# Editing a minibinder against a bacterial phosphoesterase

The binder covers a patch of a bacterial phosphoesterase where short helices meet surface loops. The patch offers a histidine- and glycine-rich loop, a group of hydrophobic side chains and a scattering of charges. The binder is a 75-residue miniprotein of helices and strands. All structures and binding outcomes here come from computation, and none has been measured.

Target: MSSKKILVLSDSHGHLGFIADILKIELDNVDMVVHLGDAWFDMKPFIRQIKEKQKEIMMIRGNIDEMRGDPNTPFIPEVENIEINQKKIMLTHGHLFEVHNNIEKLKFAAFSNGSKIVLFGHTHQPMAKEMNGILFFNPGAVEDGIYAIISVGESTSYKHFKLKNLI

Starting binder: PIKASLSKEDYDELIRIIYSGDEEALKEFGREKFGVPDEYYVNASYRPDKGRITLSGLRLVDGEYRYVTYYIYKQ

At the start, the binder's strands lie across the target's His13 to Gly17 segment and reach its Asp42 and Arg68. The binder's helices meet the target's Met67 and Lys44. Each round edits the running best, initially this design, and is compared with it.

## Round 1: Ser56 to Tyr and Tyr67 to Met

Computed against the running best, this pair is strongly negative for binding. The binder's Ser56, on strand 3, hydrogen-bonds to the backbone of target Gly14, while its Tyr67, on strand 4, covers target Leu16, Gly17, Pro45 and Phe46. The variant cannot be placed reliably. Crowding at 56 or losing the ring at 67 could each be responsible, and both edits are dropped.

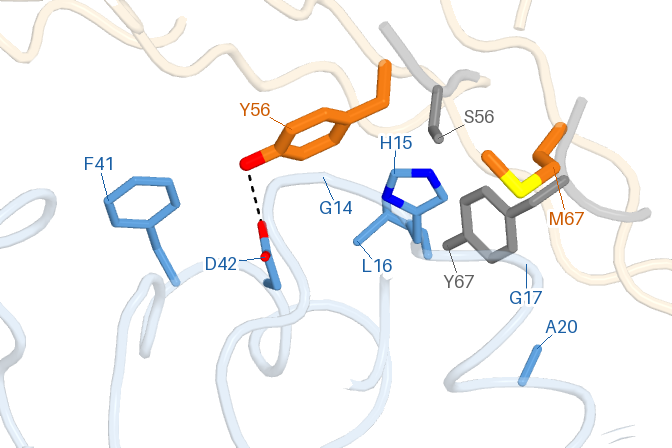
Ser56 to Tyr and Tyr67 to Met near target Gly14, Leu16 and Gly17, with old side chains gray, new ones orange and target residues blue. Here and below, any dashes link polar atoms that lie close in one sampled model; only those that persist from model to model count as bonds in the text.

## Round 2: Pro37 to Ser

With Pro37 to Ser, the binder is predicted to hold the target more tightly. Neither residue at this loop position makes lasting contact with the target. Elsewhere, binder Ile18 gains a backbone hydrogen bond to target Arg68, and binder Tyr67 trades target Pro45 for Ala20. A freer loop may let the binder settle differently, though the contacts do not establish that. This becomes the running best.

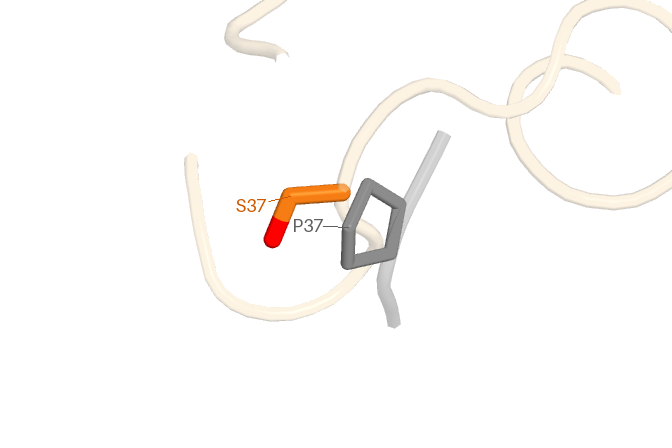
Pro37 to Ser, with no target residue near enough to draw.

## Round 3: Ala44 to Trp and Ser45 to His

The way I read the prediction, these strand 2 edits are a large loss for binding. Trp44 keeps alanine's backbone hydrogen bond to target Arg68 and leans against that residue. His45 reaches beyond serine's partner, target His13, to touch Phe41 and hydrogen-bond to Gly14 and Asp42. However, the binder loses its Ile18 bond to Arg68, its Glu23 salt bridge to Lys44 and its Thr54 contact with His15. The added bulk may unseat it, and neither edit is kept.

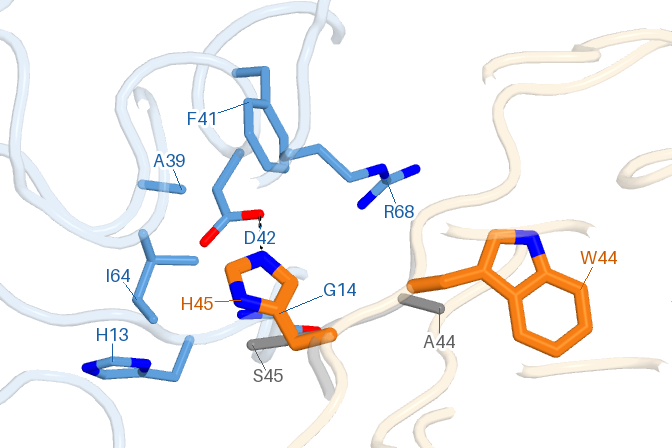
Ala44 to Trp and Ser45 to His beside target His13, Phe41, Asp42 and Arg68.

## Round 4: Tyr19 to Asn

Against the target, the Tyr19 to Asn variant is predicted to perform far worse than the running best. The tyrosine, on helix 1, rests against target Met67, whereas asparagine finds no stable partner. The neighbouring Ile18 also loses its bond to target Arg68. Methionine pairs well with aromatic rings, and a short polar amide is probably a poor substitute. Tyr19 stays.

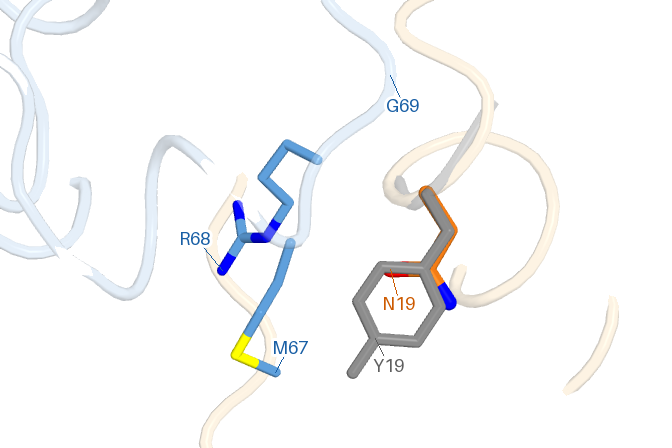
Tyr19 to Asn beside target Met67, Arg68 and Gly69.

## Round 5: Ala44 to Arg

The Ala44 to Arg substitution sharply reduces predicted affinity. Alanine binds target Arg68 through its backbone, and with arginine no dependable complex emerges. A long, positive side chain may be hard to accommodate here, especially near another arginine. The edit is discarded.

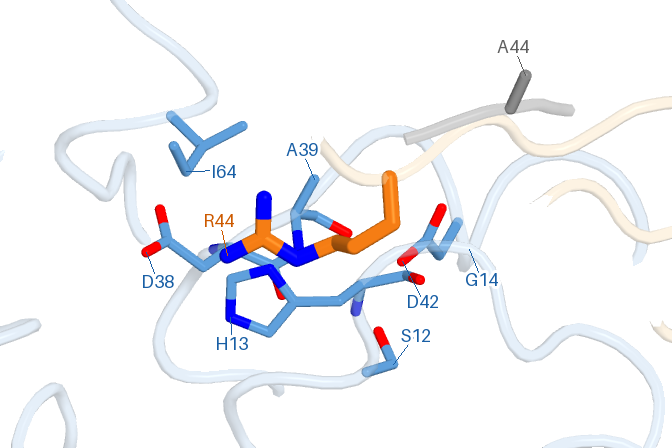
Ala44 to Arg, laid onto the earlier design's pose, near target His13, Asp38, Asp42 and Ile64.

## Round 6: Ile18 to Val and Ser45 to Tyr

Swapping in Val18 and Tyr45 is expected to leave a much weaker binder. Tyr45 extends past target His13 to Gly14, Ala39, Phe41 and Ile64, and hydrogen-bonds to Asp42. But Val18, on helix 1, loses isoleucine's backbone bond to target Arg68, and binder Asn43 lets go of Arg68 too. As in round 3, a ring at 45 adds local contacts while others disappear, although its effect is not isolated. Neither edit is retained.

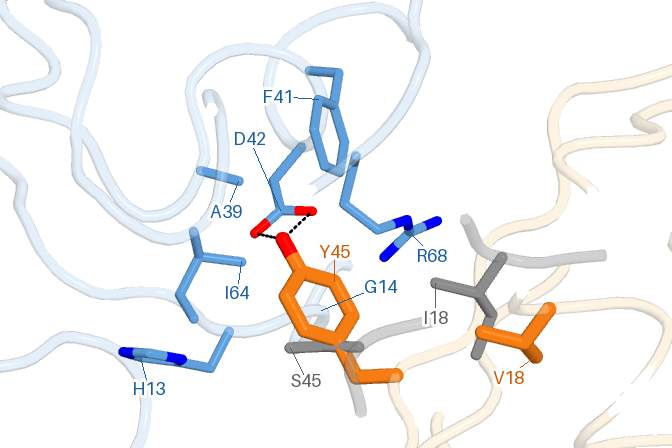
Ile18 to Val and Ser45 to Tyr with target His13, Phe41, Asp42, Ile64 and Arg68.

## Round 7: Glu23 to Gln and Asn43 to His

Set against the running best, this pair computes as heavily negative for binding. Glu23, on helix 2, forms a salt bridge with target Lys44, despite lying near the like-charged Asp70. Asn43, on strand 2, hydrogen-bonds to target Asp42 and Arg68. The variant's position on the target is unresolved, so I cannot separate the lost charge from the bulkier ring. Both edits are set aside.

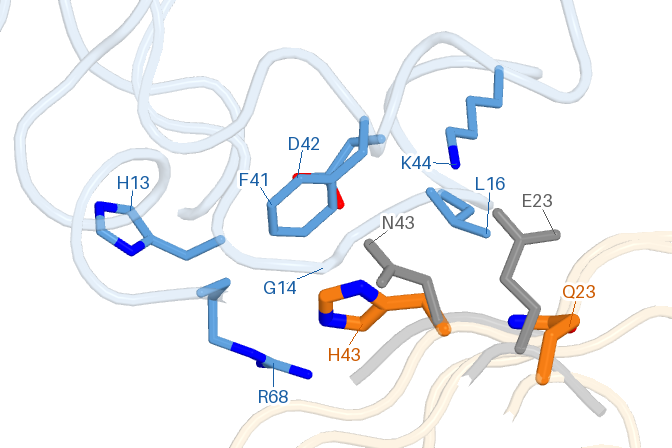
Glu23 to Gln and Asn43 to His near target Asp42, Lys44 and Arg68.

## Round 8: Ser56 to Trp and Tyr67 to Ile

With Trp56 and Ile67, the binder appears in the model to bind far less tightly. In the running best, Ser56 hydrogen-bonds to the backbone of target Gly14 and Leu16, and Tyr67 spans target Leu16, Gly17, Ala20 and Phe46. Again no trustworthy pose results. A hydroxyl tucked against backbone probably leaves little room for a ring, but Tyr67 changes too and may share the blame. The running best stands.

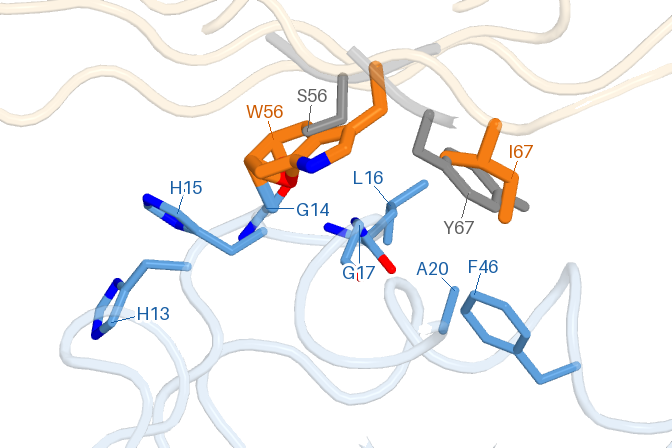
Ser56 to Trp and Tyr67 to Ile over target Gly14, Leu16, Gly17, Ala20 and Phe46.

## Round 9: Ala44 to Ile

As I see the model, Ala44 to Ile is a major loss for binding. The backbone bond from position 44 to target Arg68 survives, but the one from binder Ile18 goes, and binder Tyr67 slips from target Gly17 and Ala20 toward Pro45. Since tryptophan, arginine and isoleucine variants all fare badly, I infer that size matters more than charge here. Ala44 stays.

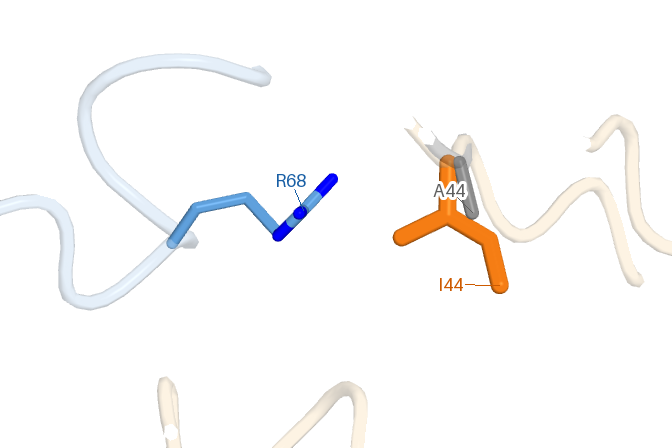
Ala44 to Ile beside target Arg68.

## Round 10: Thr54 to Tyr

The Thr54 to Tyr variant performs far worse than the running best in the prediction. Threonine, on strand 3, touches target His15. Tyrosine keeps that contact, adds His13 and hydrogen-bonds to Glu143, while binder Tyr67 again leaves target Gly17 and Ala20 for Pro45. The local gains do not explain the result, though the ring may shift the sheet. The edit is dropped.

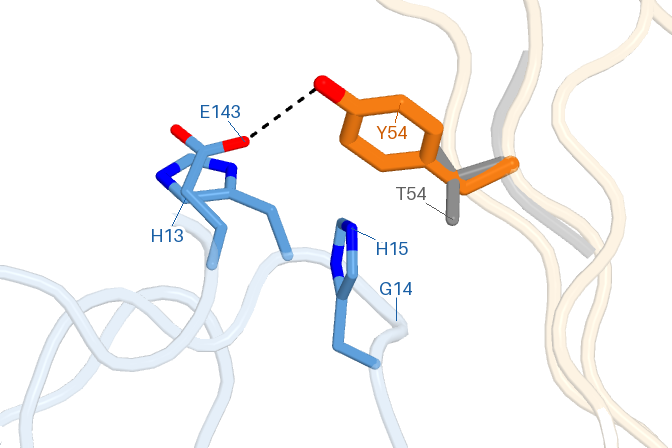
Thr54 to Tyr with target His13, His15 and Glu143.

## Round 11: Ser20 to Thr and Arg52 to Tyr

Together, these substitutions greatly reduce computed affinity. Position 20, on helix 1, only grazes target Gly69 with either residue. Arg52, on strand 3, forms a salt bridge with target Glu143, which tyrosine does not replace, and the binder's Ile18 bond to target Arg68 also goes. The lost charge pair is a plausible cause, but it is not tested alone. Neither edit goes forward.

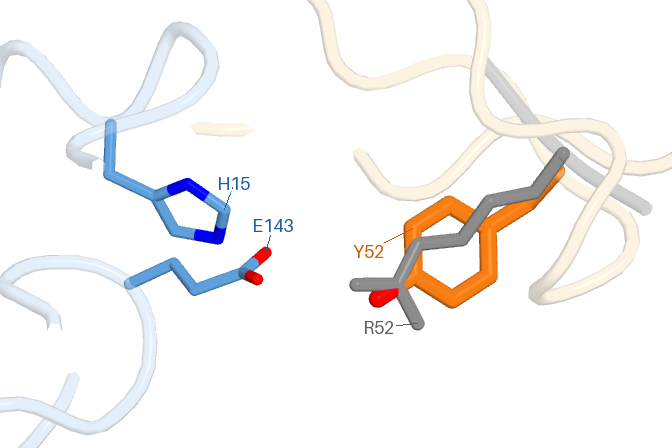
Arg52 to Tyr near target His15 and Glu143.

## Round 12: Tyr46 to His

Swapping in His46 should, by the prediction, leave an about equally good binder. Neither ring at this strand 2 position engages the target consistently, which may explain the tolerance. Binder Ile18 and Tyr19 gain contact with target Arg68 without clear benefit. The running best keeps Tyr46.

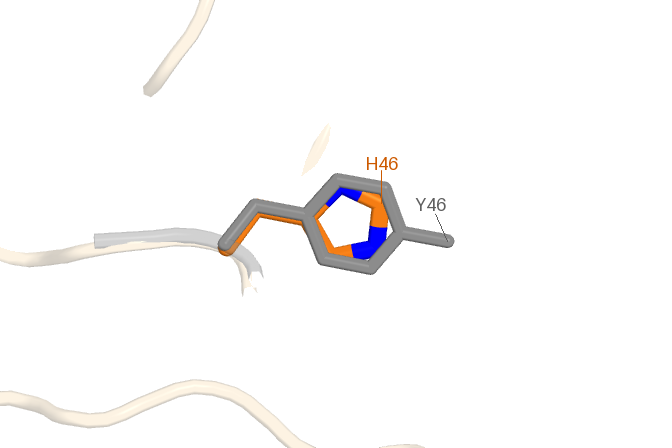
Tyr46 to His, with no target residue within drawing range.

## Round 13: Ile18 to Leu and Asn43 to Ser

Computed against the running best, this pair is positive for binding. Leu18 keeps the backbone bond to target Arg68 and now also nestles against it. Ser43 gives up asparagine's contacts with target Arg68 and Phe41 but retains Leu16 and the hydrogen bond to Asp42, while binder Tyr41 picks up Phe41. Leucine's shape and serine's smaller size may both ease the fit, but neither can be credited alone. Both enter the new running best.

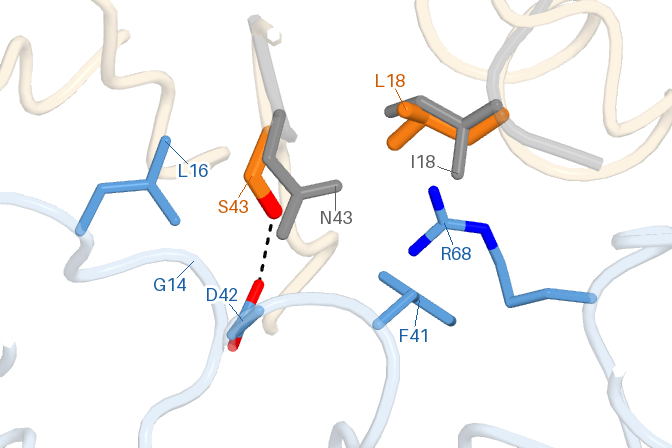
Ile18 to Leu and Asn43 to Ser with target Leu16, Phe41, Asp42 and Arg68.

## Round 14: Tyr19 to Val and Ser56 to His

With Val19 and His56, the binder is predicted to bind much less tightly. Tyr19 now lies against target Met67 and Arg68, and Ser56 still bonds to the target's Gly14 and Leu16 backbone. The variant has no convincing placement. Shortening 19 and enlarging 56 both echo earlier losses, so either could be responsible. Both are discarded.

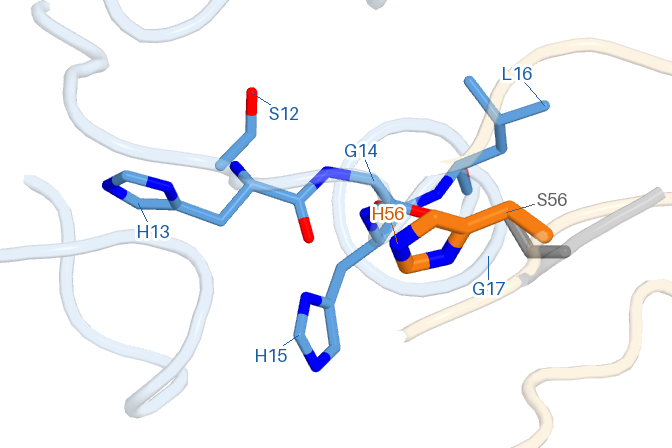
Ser56 to His, laid onto the earlier design's pose, beside target Gly14, His15 and Leu16.

## Round 15: Ser43 to Glu

To my eye, the prediction makes Ser43 to Glu a large loss for binding. Glutamate gains a salt bridge to target Arg68 and touches Phe41, but it replaces serine's hydrogen bond to Asp42 with a close approach of like charges. Binder Tyr41 loses target Phe41, and binder Tyr67 loses Gly17 and Ala20. Repulsion and extra length probably outweigh the salt bridge, and Ser43 stays.

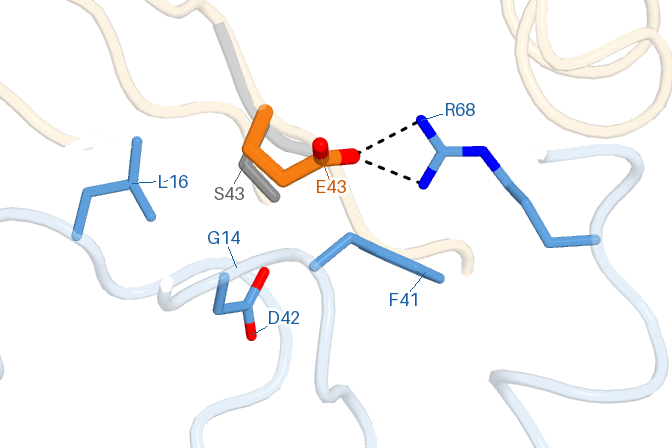
Ser43 to Glu with target Phe41, Asp42 and Arg68.

## The final design

The best design overall is that of round 13, carrying Ile18 to Leu, Pro37 to Ser and Asn43 to Ser. It is predicted to bind far better than the start, with a confidently modelled interface.

Final binder: PIKASLSKEDYDELIRILYSGDEEALKEFGREKFGVSDEYYVSASYRPDKGRITLSGLRLVDGEYRYVTYYIYKQ

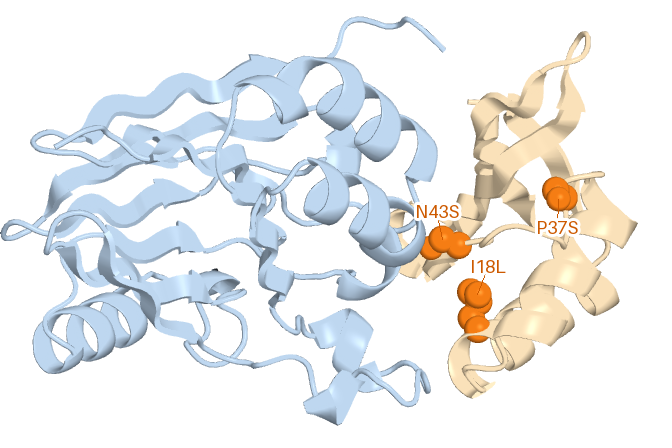
The final complex, with the target pale blue, the binder pale orange and side chains that differ from the start as orange spheres.

## What this target wants from a binder

The predictions favor small side chains where the binder's sheet meets the target: Ala44 with its backbone bonded to target Arg68, Ser45 and Thr54 against target His13 and His15, and Ser56 on the target's loop backbone. Position 43 appears to want a compact, neutral hydrogen-bonding partner for target Asp42.

Around this centre, the favored design uses larger residues. Binder Leu18 and Tyr19 cover target Arg68 and Met67, Tyr41 and Tyr67 cover the hydrophobic surface around target Leu16, and Tyr71 bonds to target His15. Binder Glu23 and Arg47 pair with target Lys44 and Glu143, and Arg52 seems worth keeping. Away from the interface, serine is favored over proline at 37.

The predictions argue against bulk at 44 or 54, an acid at 43 and loss of the ring at 19. Rings at 45 or 56 and replacements for Tyr67 also look unfavorable, though they appear only in paired edits. Extra local contacts are a poor guide here, since they repeatedly accompany lost contacts elsewhere and weaker predicted binding.